The antibody Fv discussed here covers a largely helical face of a DUF3303 domain-containing protein, along with the neighboring strand. Acidic side chains run along the helix, and hydrophobic ones lie between it and the strand. All structures and binding effects below are model predictions, so experiments could tell a different story.

Target sequence: MPYLLVNIYFPPHKGQEIGKKTLEVFQKFPEDPSIAKRVLQGAVMRTKNGILSMSVSEIPEGKLEEAIDRTNELLDAFSEIEGVNAEVLTVATLVEAMEMIGLKMPS

Starting Fv: VH: QVQLVQSGAEVKKPGASVKVSCKASGYTFDTAYDHWVRQAPGQGLEWMGRIFLLLGTAKYAPRLQDRVTMTRDTSTSTVYMELSSLRSEDTAVYYCARGTSFYILAYWGQGTTVTVSS VL: DVVMTQSPLSLPVTLGQPASISCKSSQSLVNRNGSNSLHWFQQRPGQSPRRLIYKASNRDSGVPDRFSGSGSGTDFTLKISRVEAEDVGVYYCMQSLQFPLTFGQGTRLEIK

Backbone model:
């Protein structure tokens, strides 16, 4: 089923503030695998547009809107930090992408 | 950059329906929400509901839920709001607005005037 | 429904002078993250609403420094430090804590 990709971009000098907020969010929104199962949590890299924190979750069938609503609630915690930008994306697997064009991956 | 362009003004009789469109330009649909807000002449703003663009699911204000329907057409990047059983008090400017948690009602269409007269 | 009450409803101001608009909610707007789910909009004559302030105190991009928001919980204030001619219009607060989203009645700002 689909994956949900969450990207948070922030200025390097906000790293401490982002880190502290992340710990608060983690406490308030513990993982609920019935809505979104963590695959990758907060992988960090420097980009030319600031620091990127990337997270990936696997979404159970029929849970995509609920997962996105919950994700938007989580991201709300970061909205007051100056220079923060976030995006929520749905991502197809290779299997799903191949099926969309009528091709079938080996199981 | 998001631009929201709405359909033109409408004049309707009581008991009819109206369907207002809102076309987003400059990008494809994503995980955003389109909201509809109306404003009667000389009055304030009333939230009508919102639609989740990716799945086409909607949530409506309780006062209007029996008469309002929101839909989208992903092939044309267009959202629709239909209000049925029109009454004179439904005379208003109808706005579409886009928002996510970071961008609650950050982008607004130009508004569509709907006049309901007998 | 969360009731949003603005005062004053009509605000004549001398050009160059400060203006202050109050917004009170029928319940706390503090969300689960500790943030205030309260936003301010400006509607100039004949135009669509425009968001000025989000989350009580955060200015949107392109909004002049003379606009500021403050408050927490149930009591919020929008201030304009020096009113300019282009500030004429109606100002609304709105809560986003729960559905339905609800607006204050609006405050009409006019130059006297």
């Amino acid at each position: 089923m689909p994956y949900l990709l969450v990207n948070i971009y922030f200025p390097p000098h906000k790293g401490q503030e982002i880190g502290k907020k992340t710990l608060e969010v983690f406490q308030k929104f513990p993982e609920d695998p019935s809505i979104a199962k963590r695959v990758l949590q907060g992988a960090v890299m420097r980009t030319k547009n600031g620091i990127l924190s990337m997270s990936v979750s696997e979404i159970p069938e029929g849970k995509l809107e609920e997962a996105i609503d919950r994700t938007n609630e989580l991201l709300d915690a970061f909205s007051e930090i100056e220079g923060v930008n976030a995006e929520v994306l749905t991502v197809a697997t290779l299997v799903e992408a191949m099926e969309m064009i009528g091709l079938k991956m080996p199981s | 950059q998001v631009q929201l362009v709405q359909s033109g003004a409408e004049v309707k009789k009581p008991g009819a329906s109206v369907k207002v469109s809102c076309k987003a330009s400059g990008y494809t649909f994503d995980t955003a929400y389109d909201h509809w807000v109306r404003q009667a002449p000389g009055q304030g703003l009333e939230w009508m509901g919102r639609i989740f663009l990716l799945l086409g699911t909607a949530k409506y204000a309780p006062r209007l839920q029996d008469r309002v329907t929101m839909t989208r057409d992903t092939s044309t990047s267009t959202v629709y709001m239909e209000l049925s059983s029109l009454r004179s008090e439904d005379t208003a400017v109808y706005y579409c607005a886009r928002g996510t948690s970071f961008y609650i009602l950050a982008y607004w269409g130009q508004g569509t005037t709907v006049t309901v007269s007998s | 429904d969360v009731v949003m009450t603005q005062s004053p409803l009509s605000l004549p101001v001398t050009l160059g002078q400060p203006a202050s608009i109050s917004c009170k909610s029928s319940q706390s707007l503090v969300n689960r993250n500790g943030s205030n789910s309260l936003h301010w909009f400006q509607q100039r004559p004949g135009q669509s609403p425009r968001r000025l302030i989000y989350k009580a105190s955060n200015r949107d991009s392109g909004v002049p420094d003379r606009f500021s928001g403050s408050g927490s919980g149930t009591d919020f204030t929008l201030k304009i430090s020096r009113v300019e001619a282009e500030d004429v219009g109606v100002y609304y607060c709105m809560q986003s804590l729960q559905f339905p989203l609800t607006f204050g009645q609006g405050t009409r700002l006019e130059i006297k």

Binder residues carry H: for the heavy chain or L: for the light chain, and unprefixed residues belong to the target. Numbering is sequential along each chain and follows no antibody scheme. Each round builds on the current lead, which at first is the starting Fv.

## Round 1

What H:Thr31Val/L:Arg32Leu/L:Lys55Asn does to predicted binding is weaken it. In the current lead, H:Thr31 rests against Ile68 and Val88 and hydrogen-bonds to the Val88 backbone. L:Arg32 forms a salt bridge with Glu73, as L:Lys55 does with Asp76.

The variant cannot be placed reliably, so its contacts are unknown. Valine keeps threonine's shape without the hydroxyl, and both light-chain substitutions remove positive charge facing the acidic helix. Any of these could be costly, and none is kept.

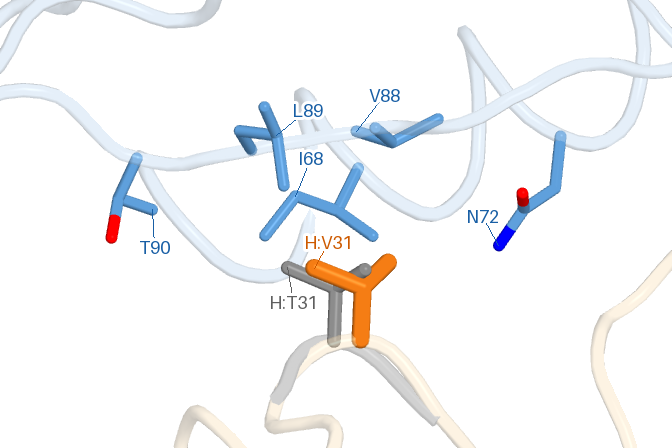
H:Thr31Val laid onto the earlier pose near Ile68 and Val88, with the old side chain gray, the new one orange and target residues blue. Dashes in these pictures mark polar contacts in a single prediction; the text follows the consensus of the predictions, so the two can differ.

## Round 2

The way I read the prediction, H:Thr31Ser/H:Leu55Val/L:Asn31Ser is a loss for binding. Each substitution shortens a contacting side chain: H:Thr31 at Ile68 and Val88, H:Leu55 at Leu64 and Glu65, and L:Asn31, which hydrogen-bonds to Asp76. The smaller residues may fall short of their partners, though there is no dependable structure to check. The starting Fv stays.

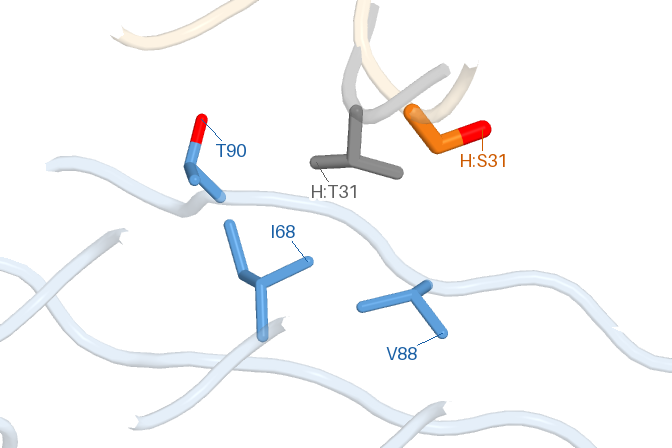
H:Thr31Ser overlaid on the earlier pose, with Ile68, Val88 and Thr90.

## Round 3

The H:Thr57His/L:Ser35Tyr/L:Asn58Arg variant probably binds worse, going by the model. H:Thr57 and L:Ser35 are small hydrogen-bonding partners for Glu65 and Glu80 respectively, while L:Asn58 only grazes Glu80. Bulkier replacements might disturb those bonds, but the new arrangement is too uncertain to say. The set is dropped.

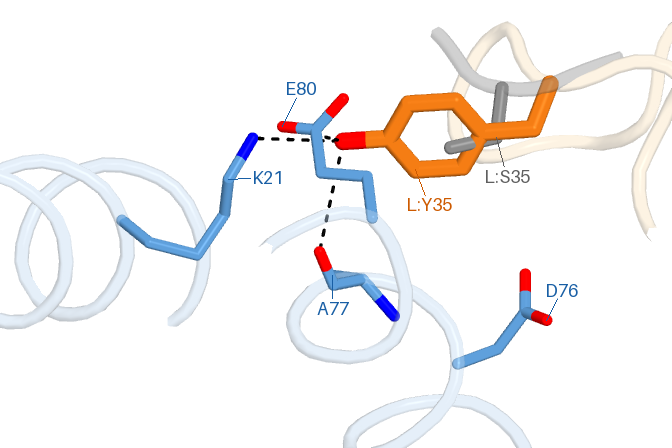
L:Ser35Tyr with Asp76, Ala77 and Glu80.

## Round 4

The H:Tyr33Arg/H:Phe52Leu/H:Ser101Leu variant shows reduced predicted binding. In the current lead, H:Tyr33 hydrogen-bonds to Asp69, H:Phe52 lies against Glu65 and Ile68, and H:Ser101 hardly reaches Asn72 and Leu75. All three heavy-chain CDRs change at once and no trustworthy complex emerges, so the loss cannot be assigned to any one substitution. The current lead stands.

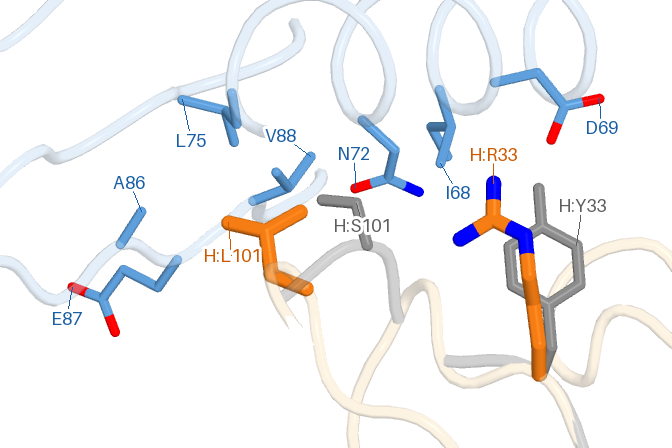
H:Ser101Leu and H:Tyr33Arg laid onto the earlier pose, with Asp69, Asn72, Leu75 and Ala86.

## Round 5

The H:Leu55Lys/H:Ser101Thr/L:Tyr54Leu variant's modelled grip is looser than before. Lysine replaces a leucine that touches Leu64 and Glu65, and threonine adds a branch near Asn72 and Leu75. The framework residue L:Tyr54 leans on Ser79 and hydrogen-bonds to its backbone, a bond that a leucine side chain cannot make. With the variant's placement unresolved, these are only candidate causes. Nothing carries forward.

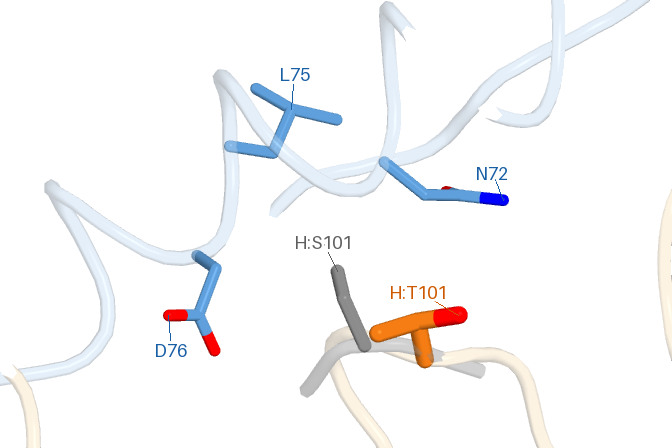
H:Ser101Thr with Asn72, Leu75 and Asp76.

## Round 6

Looking at H:Phe52Leu alone, the predicted binding verdict is favorable. Phenylalanine at this CDR-H2 position touches Glu65 and Ile68, whereas leucine keeps only Glu65. Elsewhere, H:Tyr33 gains a hydrogen bond to Glu65, L:Arg32 gains one to the Lys28 backbone, and H:Leu54 loses touch with Leu64.

The leucine's own contacts don't explain the gain. My inference is that a smaller hydrophobic residue lets its neighbors settle better against the helix. This variant becomes the current lead, and it shows how a useful substitution can hide in a losing combination like round 4.

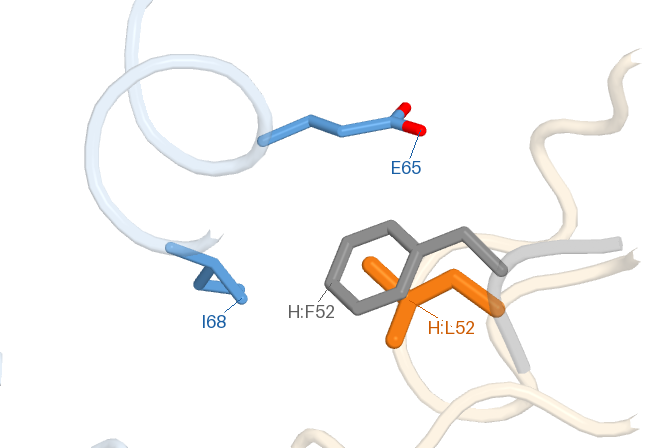
H:Phe52Leu with Glu65 and Ile68.

## Round 7

What H:Thr57Lys/L:Asn33Asp/L:Lys55Arg does to computed binding is weaken it sharply. In the current lead, L:Asn33 hydrogen-bonds to Asp76 and the Glu73 backbone. Aspartate lacks the amide donor and brings negative charge to an acidic patch, making it a natural suspect.

However, H:Thr57 also bonds to Glu65, and L:Lys55 engages Asp76, Ser79 and Glu80 in a geometry that arginine may not reproduce. No reliable structure separates these possibilities, and the set is discarded.

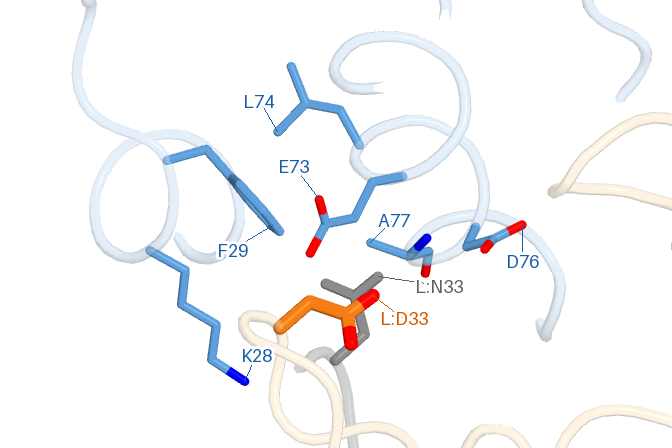
L:Asn33Asp with Glu73, Asp76 and Ala77.

## Round 8

The way I see it, H:Leu55Asp/H:Lys59Arg/L:Ser35His is a predicted gain for binding. H:Lys59 has no lasting target contact, but arginine lies along Glu65 and forms a salt bridge with it. L:Ser35 bonds only to Glu80, whereas histidine touches and hydrogen-bonds to both Asp76 and Glu80. H:Asp55 keeps the leucine's contact with Leu64 but gives up Glu65.

Nearby, H:Tyr33 and H:Leu52 pick up Ile68 and H:Leu54 regains Leu64. In exchange, H:Tyr33 and H:Thr57 lose hydrogen bonds to the Glu65 side chain, and H:Phe102 loses contact with Phe78. Better engagement of the helix's carboxylates plausibly drives the gain, though no substitution is isolated. All three join the current lead.

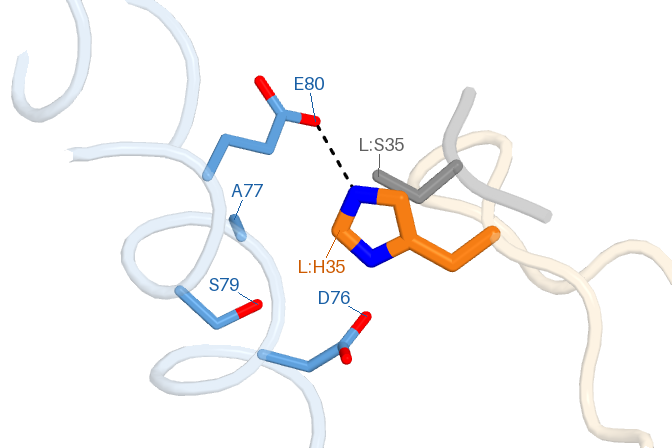
L:Ser35His with Asp76, Ala77, Ser79 and Glu80.

## Round 9

The H:Asp30Glu/H:Phe102Tyr/L:His35Ala variant is expected to bind far worse. Alanine cannot make the histidine's bonds to Asp76 and Glu80, and tyrosine adds a hydroxyl where H:Phe102 nestles against Leu75, Ser79 and Ala86. H:Asp30 has no stable contact to lose. Lost bonds or an awkwardly buried hydroxyl could be responsible, but the model finds no convincing complex. The current lead is unchanged.

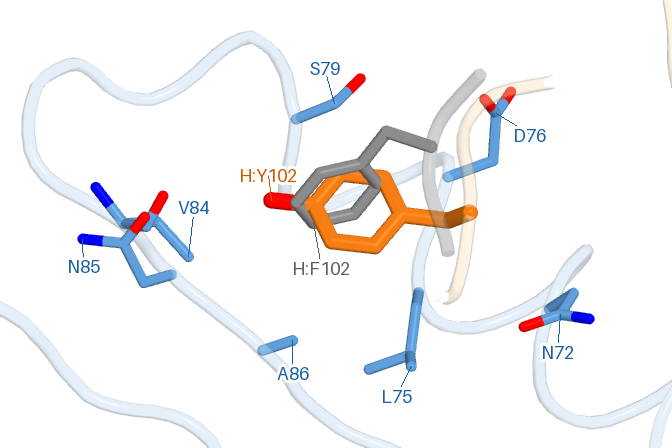
H:Phe102Tyr with Leu75, Ser79, Val84 and Ala86.

## Round 10

The H:Arg50Asn/H:Leu54Gln/L:His35Arg variant shows greatly reduced binding in the prediction. H:Arg50 forms salt bridges with Glu65 and Asp69, which neutral asparagine cannot do. Glutamine puts a polar group where H:Leu54 meets Leu64 and Thr90, and arginine replaces the compact ring at Asp76 and Glu80 with a long, flexible chain. Each could hurt, and the new contacts are uncertain. None is retained.

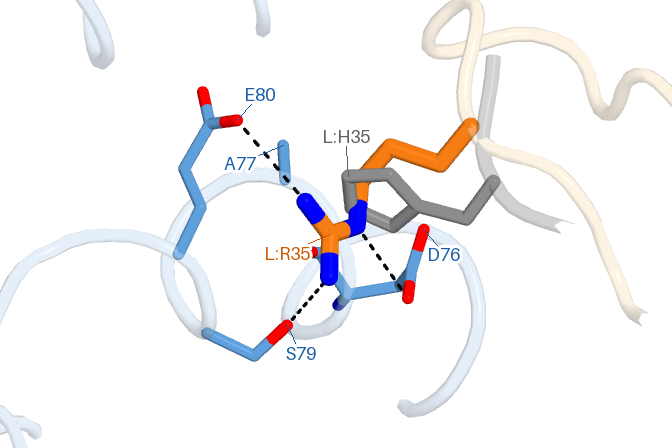
L:His35Arg with Asp76, Ser79 and Glu80.

## Round 11

The H:Tyr27Phe/H:Phe29Tyr/H:Arg59Asp variant's predicted grip is much looser than before. H:Tyr27 makes no regular contact and H:Phe29 only brushes Val88 and Leu89, while H:Arg59 pairs with Glu65. Reversing that charge should turn attraction into repulsion. It is my leading explanation, but without a settled structure I can't exclude effects on the shape of CDR-H1. The current lead stays.

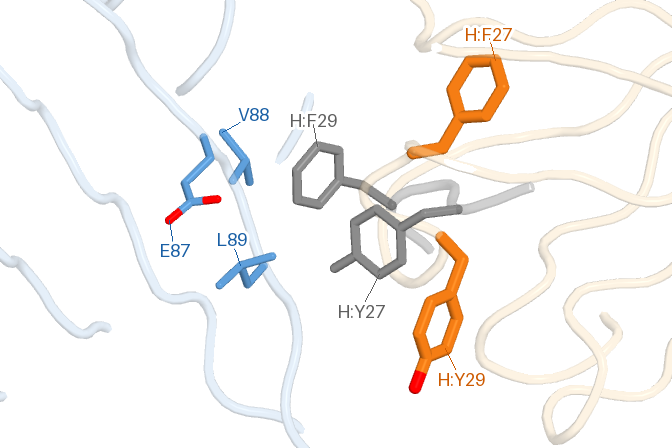
H:Phe29Tyr and H:Tyr27Phe with Glu87, Val88 and Leu89.

## Round 12

Looking at H:Tyr33Phe, the computed binding verdict is about neutral. Removing the hydroxyl costs the hydrogen bonds to Asp69 and the Glu65 backbone. The ring still sits against Glu65 and Ile68, and H:Arg50 gains packing with Glu65. This suggests that the ring matters more than the hydroxyl, perhaps because those bonds barely repay the cost of shedding water. The current lead keeps tyrosine.

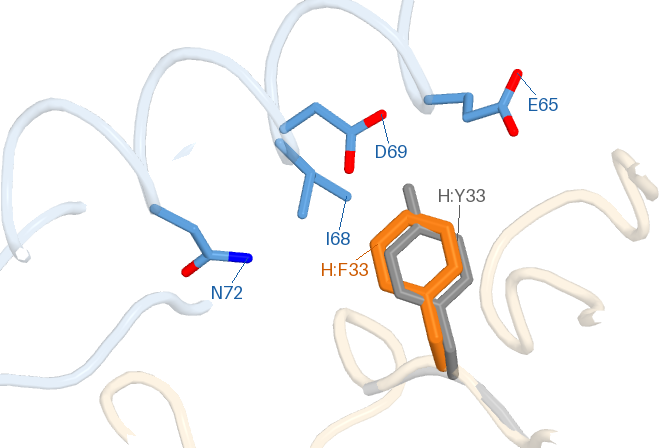
H:Tyr33Phe with Glu65, Ile68 and Asp69.

## Round 13

What H:Tyr33Arg does to predicted binding is weaken it severely. A positive charge near Glu65 and Asp69 looks attractive on paper, yet the variant has no credible bound arrangement. Since phenylalanine is tolerated, I infer that the site favors an aromatic ring against Glu65 and Ile68. H:Arg50 also already serves both carboxylates, so another arginine may crowd or repel it. This substitution may have contributed to the loss in round 4, and tyrosine stays.

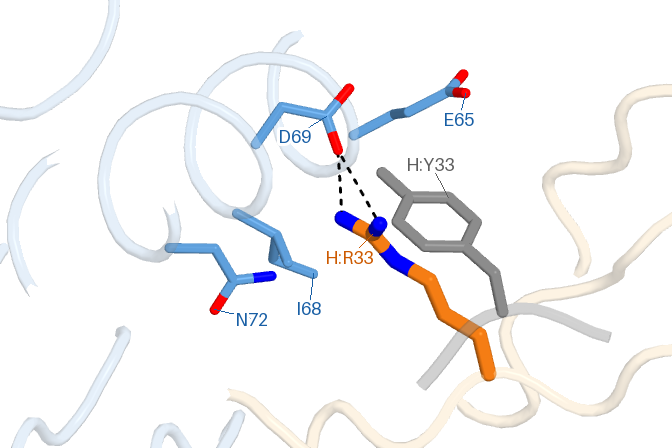
H:Tyr33Arg with Glu65, Ile68, Asp69 and Asn72.

## Round 14

As I see it, H:Phe29Pro/H:Tyr33Ser/L:His35Asn is a large loss for modelled binding. Serine removes the ring lying on Glu65 and Ile68, and asparagine may not span Asp76 and Glu80 as histidine does. Proline could also reshape CDR-H1 beside the target strand. The variant's position is poorly defined, so these remain inferences. The set is dropped.

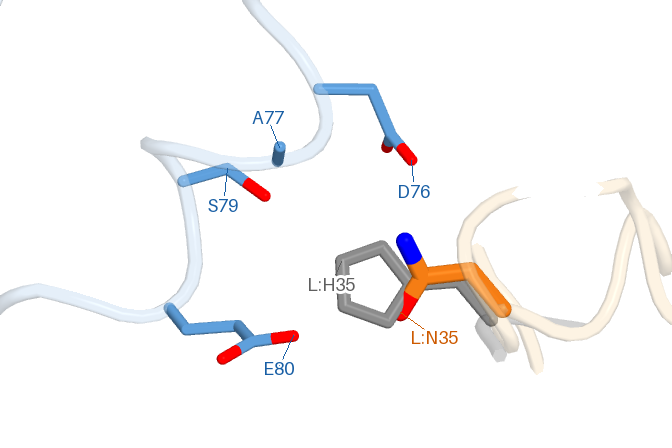
L:His35Asn overlaid on the earlier pose, with Asp76 and Glu80.

## Round 15

The H:Leu54Val/L:Phe99Leu variant probably binds better, according to the model. Valine touches Leu64 and Thr90 just as leucine does, and neither residue at L:99 in CDR-L3 has a persistent target contact. The differences appear elsewhere: H:Asp30 gains a hydrogen bond to Thr90, H:Phe102 reaches Val84, and H:Tyr33 loses Ile68.

The substituted residues' contacts don't explain the result, although a small shift in loop seating might. Both substitutions enter the current lead.

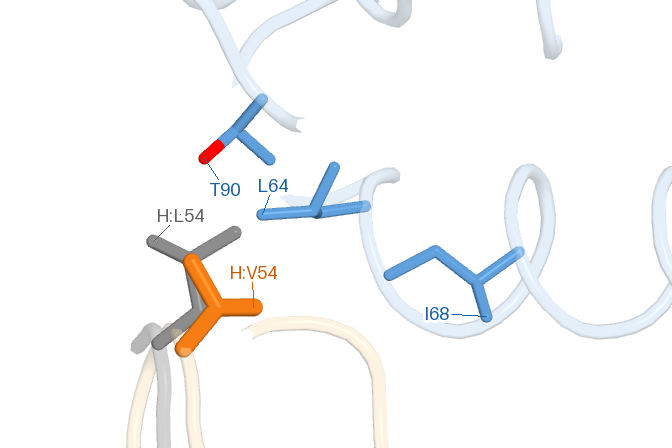
H:Leu54Val with Leu64, Ile68 and Thr90.

## Round 16

The H:Tyr33Asn/H:Phe102Leu/L:His35Arg variant shows much weaker predicted binding. H:Asn33 holds neither of the tyrosine's partners, Glu65 and Asp69. H:Leu102 keeps Leu75 but lets go of Ser79, Val84 and Ala86. L:Arg35 still touches Asp76 and Glu80, forming a salt bridge with Asp76 and a hydrogen bond to Ser79, but loses the histidine's bonds to Glu80 and the Asp76 backbone.

In addition, H:Asp55 leaves Leu64 and L:Lys55 loses its bond to Ser79. The new salt bridge apparently cannot offset the lost packing and hydrogen bonds. The current lead stands.

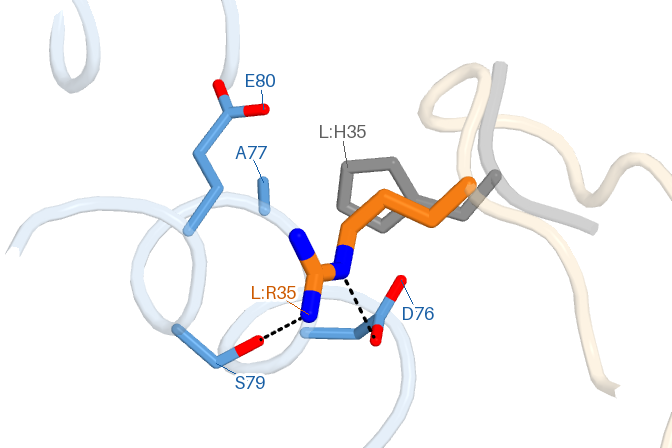
L:His35Arg with Asp76, Ala77, Ser79 and Glu80.

## Round 17

The H:Arg59Lys/H:Ser101Gly/L:His35Ser variant's computed grip is far looser than before. Two substitutions restore starting residues, which earlier lacked the arginine's salt bridge to Glu65 and the histidine's hold on Asp76. Glycine removes a side chain that skims Asn72, Leu75, Ala86 and Val88, and may loosen CDR-H3. The result fits my reading of round 8, but the glycine and an unreliable structure prevent a clean test. Nothing is kept.

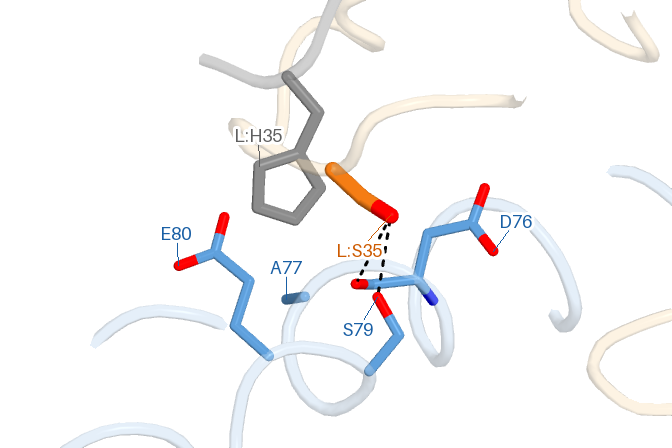
L:His35Ser with Asp76, Ala77 and Glu80.

## Round 18

Looking at H:Phe29Ser/H:Thr100Gln/H:Ser101Leu, the predicted verdict is favorable. Where serine makes only glancing contact, H:Leu101 sits against Asn72, Leu75 and Ala86, a partly hydrophobic patch spanning helix and strand. H:Ser29 trades the phenylalanine's packing at Glu87 and Leu89 for a hydrogen bond to the Val88 backbone. H:Gln100 just reaches Val88, where threonine has no consistent contact.

H:Phe102 gives up Val84 and Ala86, so the leucine may be taking over part of its job. The three substitutions share the credit and are all carried forward.

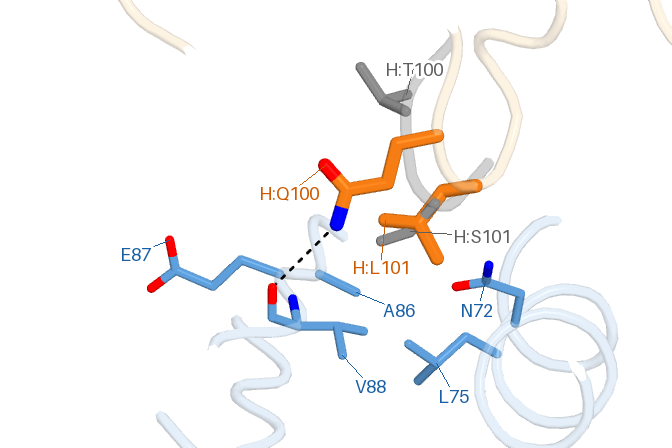
H:Ser101Leu and H:Thr100Gln with Asn72, Leu75, Ala86 and Val88.

## The resulting design

The best design overall combines H:Phe29Ser/H:Phe52Leu/H:Leu54Val/H:Leu55Asp/H:Lys59Arg/H:Thr100Gln/H:Ser101Leu with L:Ser35His/L:Phe99Leu. It is predicted to bind far better than the starting Fv, with moderate confidence in the modelled interface.

Final Fv: VH: QVQLVQSGAEVKKPGASVKVSCKASGYTSDTAYDHWVRQAPGQGLEWMGRILLVDGTARYAPRLQDRVTMTRDTSTSTVYMELSSLRSEDTAVYYCARGQLFYILAYWGQGTTVTVSS VL: DVVMTQSPLSLPVTLGQPASISCKSSQSLVNRNGHNSLHWFQQRPGQSPRRLIYKASNRDSGVPDRFSGSGSGTDFTLKISRVEAEDVGVYYCMQSLQLPLTFGQGTRLEIK

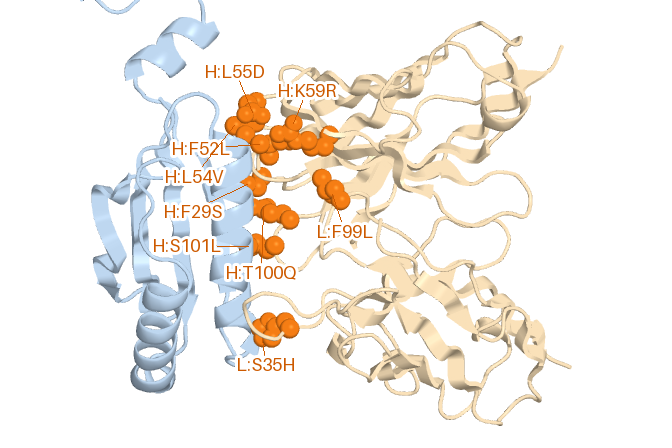
The whole final complex, with the target pale blue, the binder pale orange and side chains that differ from the start as orange spheres.

## What this target wants

Along the acidic helix, the predictions favor well-placed positive charges and hydrogen-bond donors. H:Arg50 and H:Arg59 cover the Glu65 and Asp69 end, L:Arg32 pairs with Glu73, and L:Asn31, L:Asn33 and L:Lys55 gather around Asp76. Histidine at L:35 spans Asp76 and Glu80, and every variant replacing it fares much worse, though always alongside other substitutions.

For packing, they favor an aromatic ring at H:33 and leucine over phenylalanine at H:52, the only preferences tested singly. Combined substitutions support valine at H:54 against Leu64 and Thr90, leucine at H:101 against Leu75 and Ala86, and keeping H:Phe102. Small polar residues at H:29 through H:31 hydrogen-bond to the strand at Val88 and Thr90.

The predictions argue against removing the salt bridges, putting acids at H:59 or L:33, or giving up the ring at H:33. They also discourage adding positive charge simply because the surface is acidic. It seems to help only where it can reach a carboxylate without displacing useful packing or hydrogen bonds.